How does a binder grip a surface that is both greasy and acidic? The target, a DUF86 domain-containing protein, offers a mostly helical site where hydrophobic I65, I83, L92 and F95 lie alongside charged D82, E90 and E91. Covering the first group is useful, but burying the second without polar partners is costly.

The target sequence is: MYLDDILEAITKIQGYTEGMNMQSFSASSLVIDAVIRNIEVIGEAAKNLPEEIKEHHPEVPWSQIIGTRNKVVHQYFGVDLDIIWHTLQEELPIFYGQVKQIRSKFTG

The starting binder, a nanobody, is: EVQLVESGGGLVQAGESLRLSCAASGSTAYIYEWGWYRQPPGKQREGVAAITHRGITEYAESVKGRFAISKANAKNTVYLQMNSLRPEDTAVYYCKVKGMWQQYWGQGTQVTVSS

Folding the sequences together gives this model.
């Protein structure tokens, strides 16, 4: 289920960045690459979600989440590492809560 | 989460100036762009001005040279200086901020320019 793929990818990002700060994150190319990879997983899974689910949850920024890979891959100076770091601290937990709420509406 | 409050709107005559303010509260460290949008009567909301976290500005052609966006980081406030106002600038003006994913709108402030 693509909702579970999203939740798992977020959990991985949180695990990879556990105990870090902006300075240590910026210095770790391995963690940065792992985070970016899981952001891509989130975007692909969100893209593959049934349109009905996305239409019923307009509070979730689906198009922005799906498009994050392009912002990061094609224009990484446009979204520098401190913005990525603060996105993980401030926006990722909000999105996680939103996906958990949506997931709770389904059995399995 | 970010909350936005616009102020500074009102009724003015053509040729006059107004300064709009948008105060942000909450966590703003992930916000990379602040903007002003407007919705003229009976029309769709349109972009007016934007400023990035690095200070790069962009303007709609209809307002270039007349409007100026600026940001006071210490106050978490973005401003729109509107000079040489015209009746077609009449609209509800909205502040918007963009994080990578989440976007937040203010409630809007009315600007009315009479001839």
């Amino acid at each position: 289920m693509y909702l579970d793929d999203i939740l798992e990818a977020i959990t991985k990002i949180q695990g990879y960045t556990e105990g870090m700060n902006m300075q240590s994150f910026s210095a770790s190319s391995l963690v940065i690459d792992a985070v970016i990879r899981n952001i891509e997983v989130i975007g692909e899974a969100a893209k593959n979600l049934p349109e009905e689910i996305k239409e019923h949850h307009p509070e979730v920024p689906w198009s922005q989440i799906i498009g994050t890979r392009n912002k990061v891959v094609h224009q990484y100076f446009g979204v520098d590492l401190d913005i990525i770091w603060h996105t993980l601290q401030e926006e990722l937990p909000i999105f996680y809560g939103q996906v958990k709420q949506i997931r709770s509406k389904f059995t399995g | 989460e970010v909350q936005l409050v616009e102020s500074g709107g009102g009724l003015v005559q053509a040729g006059e100036s107004l300064r709009l303010s948008c105060a942000a509260s909450g966590s703003t460290a992930y916000i990379y762009e602040w903007g002003w949008y407007r919705q003229p009567p009976g029309k769709q909301r349109e972009g007016v001005a934007a400023i990035t976290h690095r200070g790069i500005t962009e303007y709609a052609e209809s307002v270039k040279g007349r409007f100026a966006i600026s940001k006071a980081n210490a106050k978490n406030t973005v401003y729109l200086q509107m000079n040489s106002l015209r009746p077609e600038d009449t609209a509800v003006y909205y502040c918007k901020v963009k994080g990578m994913w989440q976007q937040y709108w203010g409630q809007g402030t009315q600007v009315t320019v009479s001839s």

Residues are numbered sequentially along each chain, not by an antibody scheme. All structures and binding changes here are computer predictions, not measurements.

What does S27M/G99N/Q102M do? The binder's S27, in CDR1, hydrogen-bonds to the target's E90. In CDR3, G99 grazes target E91, while Q102 rests on P61 and E91 and bonds to E91 through a backbone hydrogen bond. The design is predicted to bind more weakly than the start. No reliable pose emerges, so the cause is unclear.

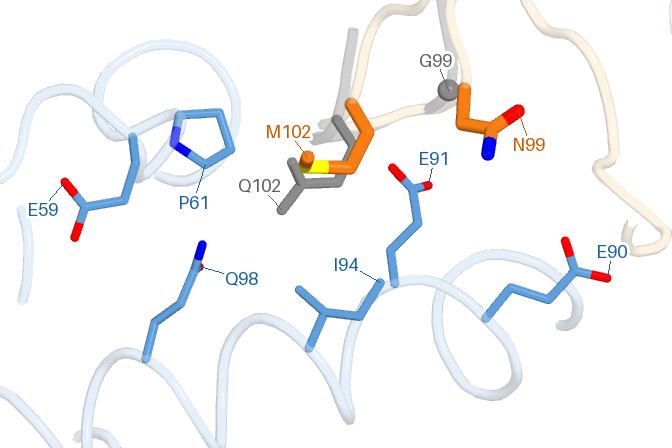
Q102M and G99N near target P61, E90 and E91, with old side chains gray, new ones orange and target residues blue. Only one of the repeated predictions is pictured each time, with dashes for its possible hydrogen bonds; the text counts only contacts that most of the models share.

How does CDR1 respond to A29Y/Y30R/Y32W? Binder A29 lies against target H86, Y30 covers H86, E90 and E91, and Y32 brushes K71 and I83. Predicted binding is far weaker, with no dependable pose. Added bulk may crowd the loop, but these mutations cannot be separated.

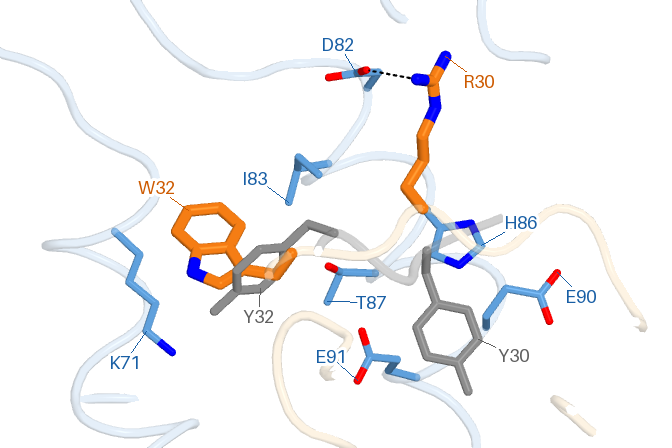
Y30R and Y32W near target K71, H86, E90 and E91.

What about M100L? This CDR3 methionine touches target T68 and T87, with backbone hydrogen bonds to K71 and E91. The design is predicted to bind more tightly and becomes the running best. L100 contacts I83 and T87 and keeps the E91 bond, and binder Y32 also settles on I83. Branched, less flexible leucine probably suits this nonpolar patch.

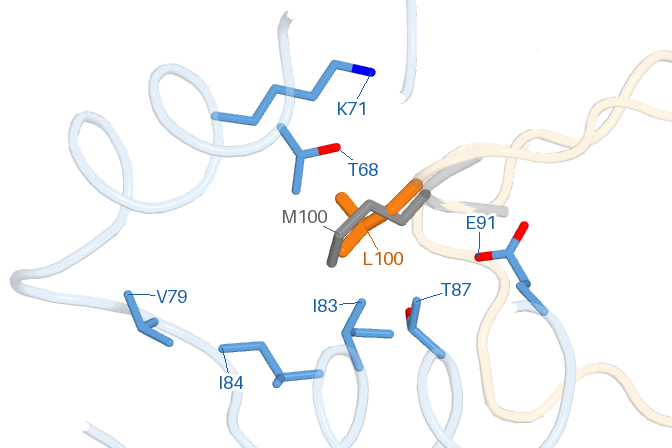
M100L near target T68, I83 and T87.

Next door, what follows from G99D, where the glycine only skims target E91? The leucine design is expected to bind far more tightly than this variant, whose pose is uncertain. Aspartate may repel E91, or the loop may need glycine's small size and flexibility.

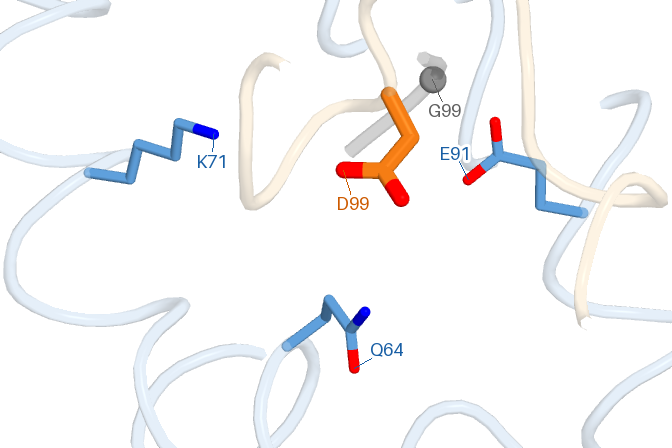
G99D near target Q64, K71 and E91.

How does R54F fare in CDR2? In the running best, the arginine leans on target G78. Weaker binding is predicted. F54 touches G78 and D80, while binder S27 loses its hydrogen bond to E90. A ring may be a poorer neighbor for acidic D80 than a positive charge.

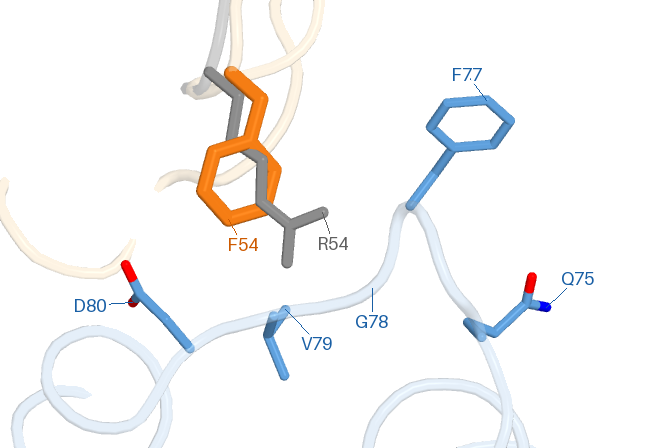
R54F near target G78 and D80.

What happens with Y30K, replacing the ring that covers target H86, E90 and E91? The design is predicted to bind much more weakly, and no convincing pose is found. Nearby glutamates evidently do not guarantee a home for lysine, perhaps because its long chain fits poorly here.

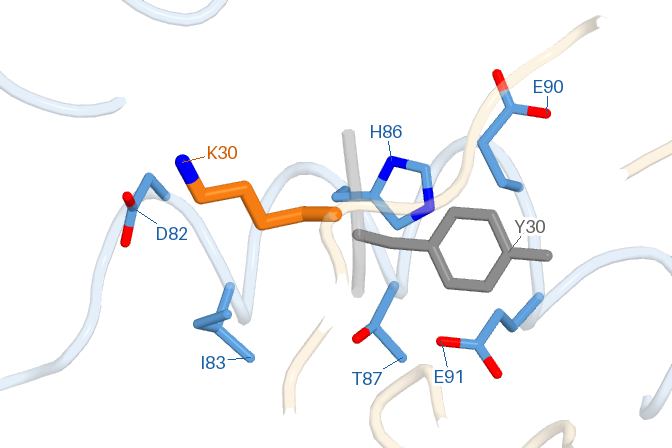
Y30K near target H86, E90 and E91.

Where does A29S/Q102K lead? Binder A29 sits on target H86, and Q102 on P61 and E91. Predicted binding weakens. S29 still meets H86 and K102 holds E91, but the P61 contact goes, as does binder L100's backbone bond to E91. Lysine forms no salt bridge that might repay these losses, though serine could share the blame.

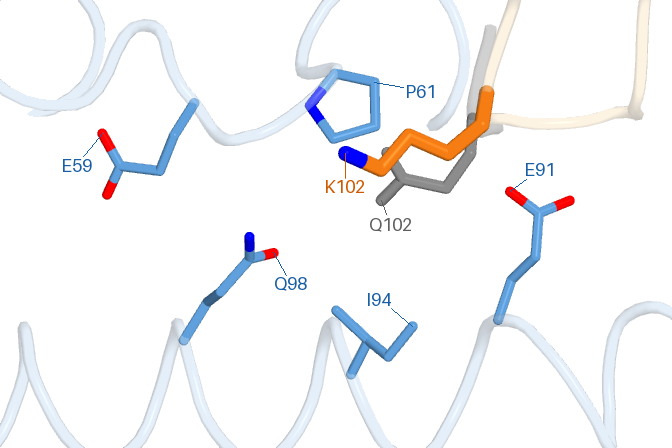
Q102K near target P61, E91 and I94.

What comes of S27Y/R54K/L100V, spanning all three loops? Binder S27 bonds to target E90, R54 touches G78, and L100 contacts I83 and T87. This combination is predicted to bind more weakly. Y27 gains a hydrogen bond to H86, but K54 hardly reaches G78 or D80, and neither V100 nor binder Y32 holds I83. Uncovering that hydrophobic residue may outweigh the gains.

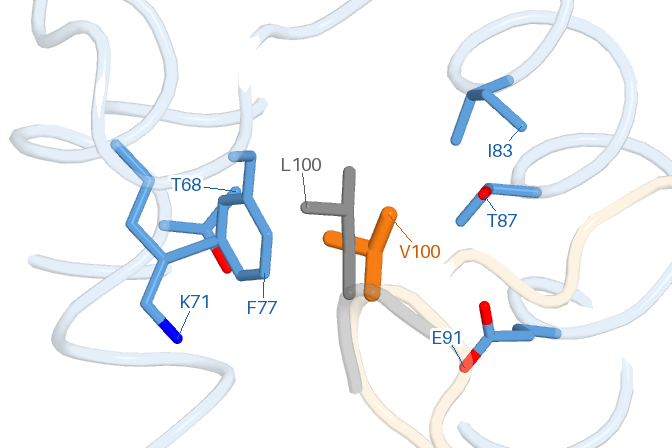
L100V near target T68, I83 and T87.

And Y32A/R54N/L100V? Binder Y32 hydrogen-bonds to target K71 and shares I83 with L100, while R54 meets G78. Computed binding falls steeply, leaving no trustworthy pose. Shortening all these side chains plausibly removes too much packing.

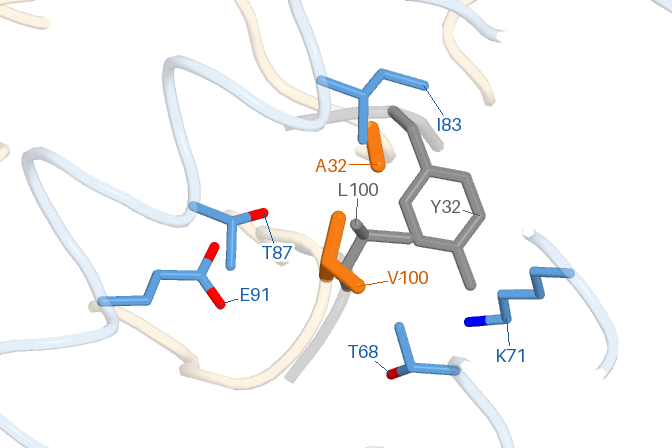
L100V and Y32A near target K71, I83 and T87.

What is the effect of H53R/W101Y/Q102L? In CDR2, H53 touches target I83 and bonds to D80. In CDR3, W101 lies among I65, E91, L92 and F95 and bonds to T68, while Q102 contacts P61 and E91. The design is predicted to bind far more tightly and replaces the running best. R53 forms a salt bridge with D82, Y101 adds contacts with I42 and T87, and L102 reaches I94 and F95. Charge pairing and fuller hydrophobic packing probably help, although no mutation can claim the credit alone.

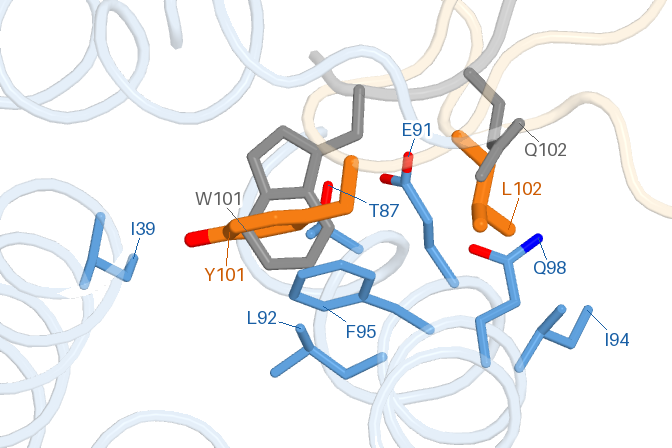
W101Y and Q102L near target T87, L92, I94 and F95.

On this new background, what does A29L/L100Y bring? Binder A29 touches target H86, and L100 now rests on T68, K71 and T87. The prediction is weaker binding. L29 stays on H86 and Y100 spreads to V72 and I83, but binder R53 loses its salt bridge and Y101 leaves I42. The extra bulk may push other residues out of place.

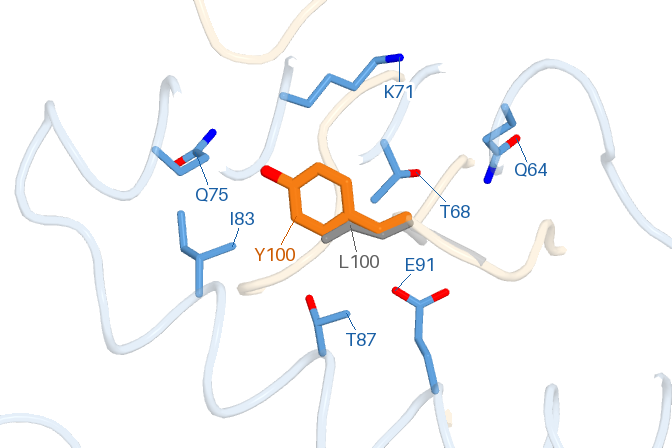
L100Y near target T68, K71, I83 and T87.

What changes with Y30A, which removes the ring over target H86, E90 and E91? The design is predicted to bind about as tightly, and the running best stays. A30 still touches H86 and E91 and gains a backbone hydrogen bond to E90. The ring therefore seems dispensable.

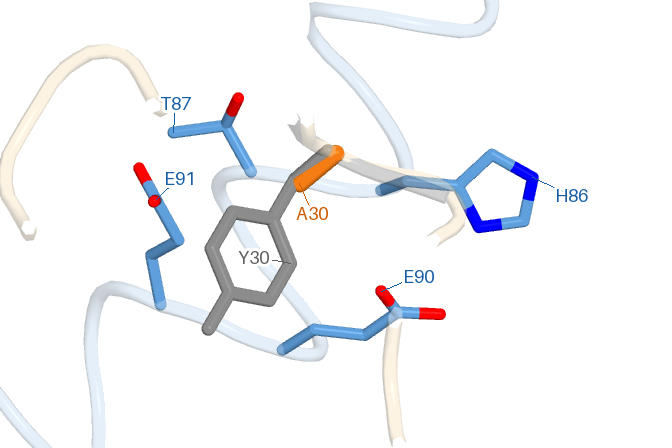
Y30A near target H86, E90 and E91.

How does Y32K/R54Y/G99H compare? Binder Y32 bonds to target K71, R54 touches G78, and G99 makes a backbone hydrogen bond to Q64. Much weaker binding is predicted, without a credible pose. Lysine might repel K71 and histidine might crowd CDR3, but neither idea is tested separately.

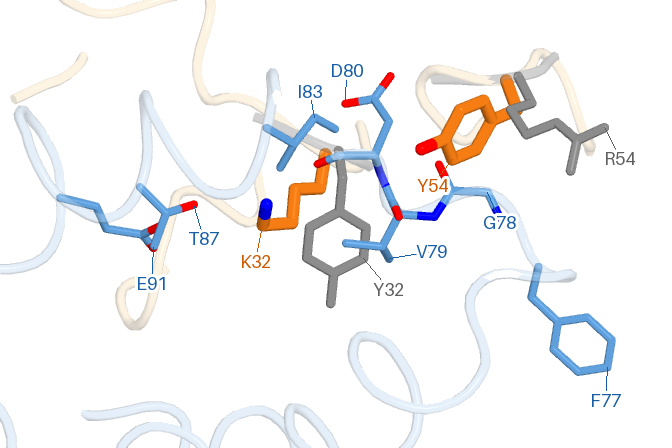
Y32K and R54Y, laid onto the earlier design's pose, near target G78, D80 and I83.

What if CDR1's tyrosines change through Y30S/Y32I? Y30 covers target H86, E90 and E91, and Y32 leans on and bonds to K71. Predicted binding tightens, making this the running best. S30 hydrogen-bonds to both glutamates, I32 packs against I83, and binder Q103 gains a bond to the backbone of P58. A small hydroxyl likely suits the acids and a branched hydrocarbon suits I83, though their shares are unknown.

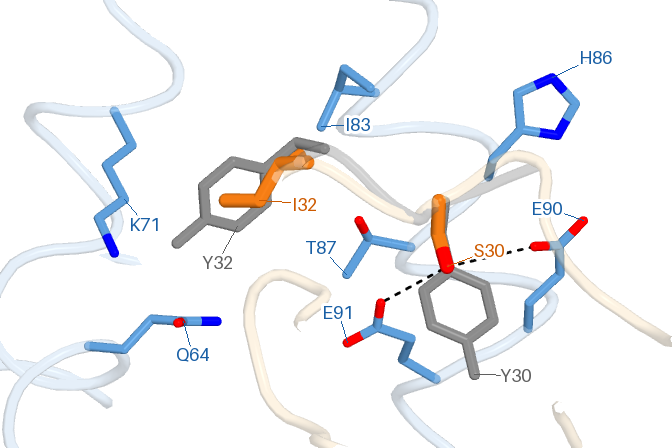
Y30S and Y32I near target I83, E90 and E91.

What does L100Q/Q103L do in CDR3? L100 contacts target T68 and T87, while Q103 touches P61 and hydrogen-bonds to the backbone of P58 and E59. The design is predicted to bind far more weakly, and its pose is unresolved. The swap may put an amide where nonpolar packing is needed, and it leaves position 103 unable to make side-chain hydrogen bonds.

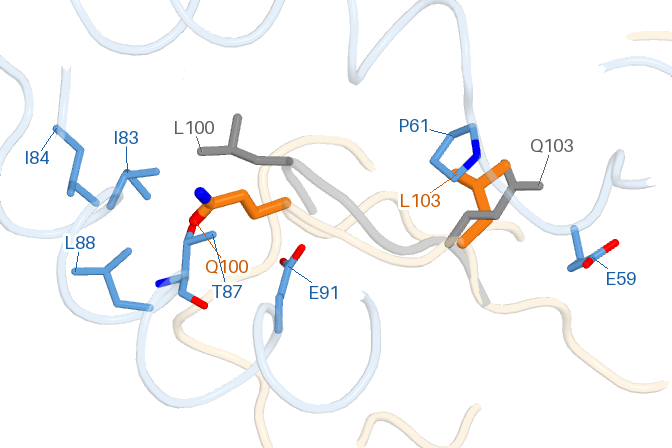
Q103L and L100Q, laid onto the earlier design's pose, near target E59, P61 and T87.

How does S27L/S30N/Y101E turn out? Binder S27 touches target E90, S30 bonds to E90 and E91, and Y101 nestles among I42, I65, T87, L92 and F95. Predicted binding drops sharply, with no reliable pose. A negative charge in that hydrophobic pocket is the likeliest cause, although the CDR1 mutations may contribute.

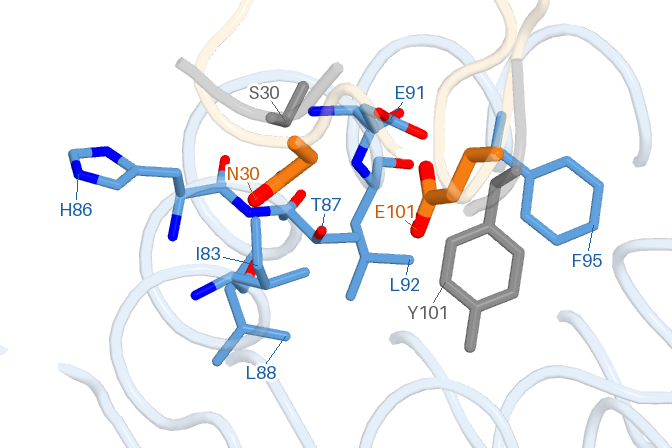
Y101E and S30N, laid onto the earlier design's pose, near target E91, L92 and F95.

The best design overall carries Y30S/Y32I/H53R/M100L/W101Y/Q102L. Its interface is confidently modelled, and it is predicted to bind far more tightly than the start.

Its sequence is: EVQLVESGGGLVQAGESLRLSCAASGSTASIIEWGWYRQPPGKQREGVAAITRRGITEYAESVKGRFAISKANAKNTVYLQMNSLRPEDTAVYYCKVKGLYLQYWGQGTQVTVSS

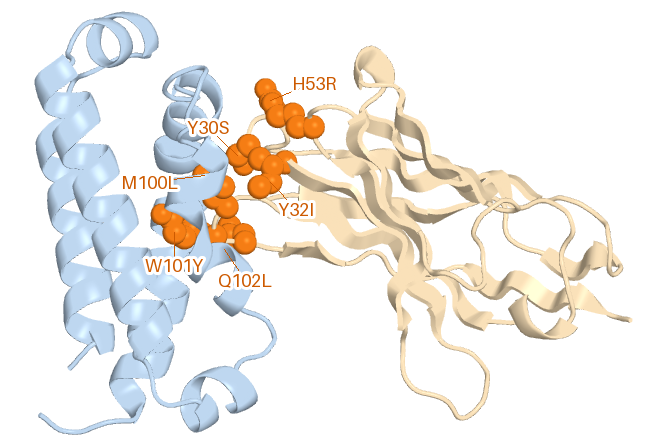
The final complex, with the target pale blue, the binder pale orange and side chains that differ from the start as orange spheres.

What does this target want, then? The predictions favor a hydrophobic CDR3 core: leucine at binder position 100 against target T68 and T87, tyrosine at 101 among I42, I65, L92 and F95, and leucine at 102 on I94 and F95, all with backbone hydrogen bonds to E91. Around it they favor a small polar serine at 30 for E90 and E91, isoleucine at 32 for I83, arginine at 53 for D82, and glutamine at 103 for the backbone of P58 and E59. Several of these preferences come only from combined mutations.

Single mutations argue against lysine at binder position 30, aspartate at 99 and phenylalanine at 54. More tentatively, the predictions favor keeping 29 small, retaining glycine at 99, and avoiding charged or amide side chains at 100 to 102.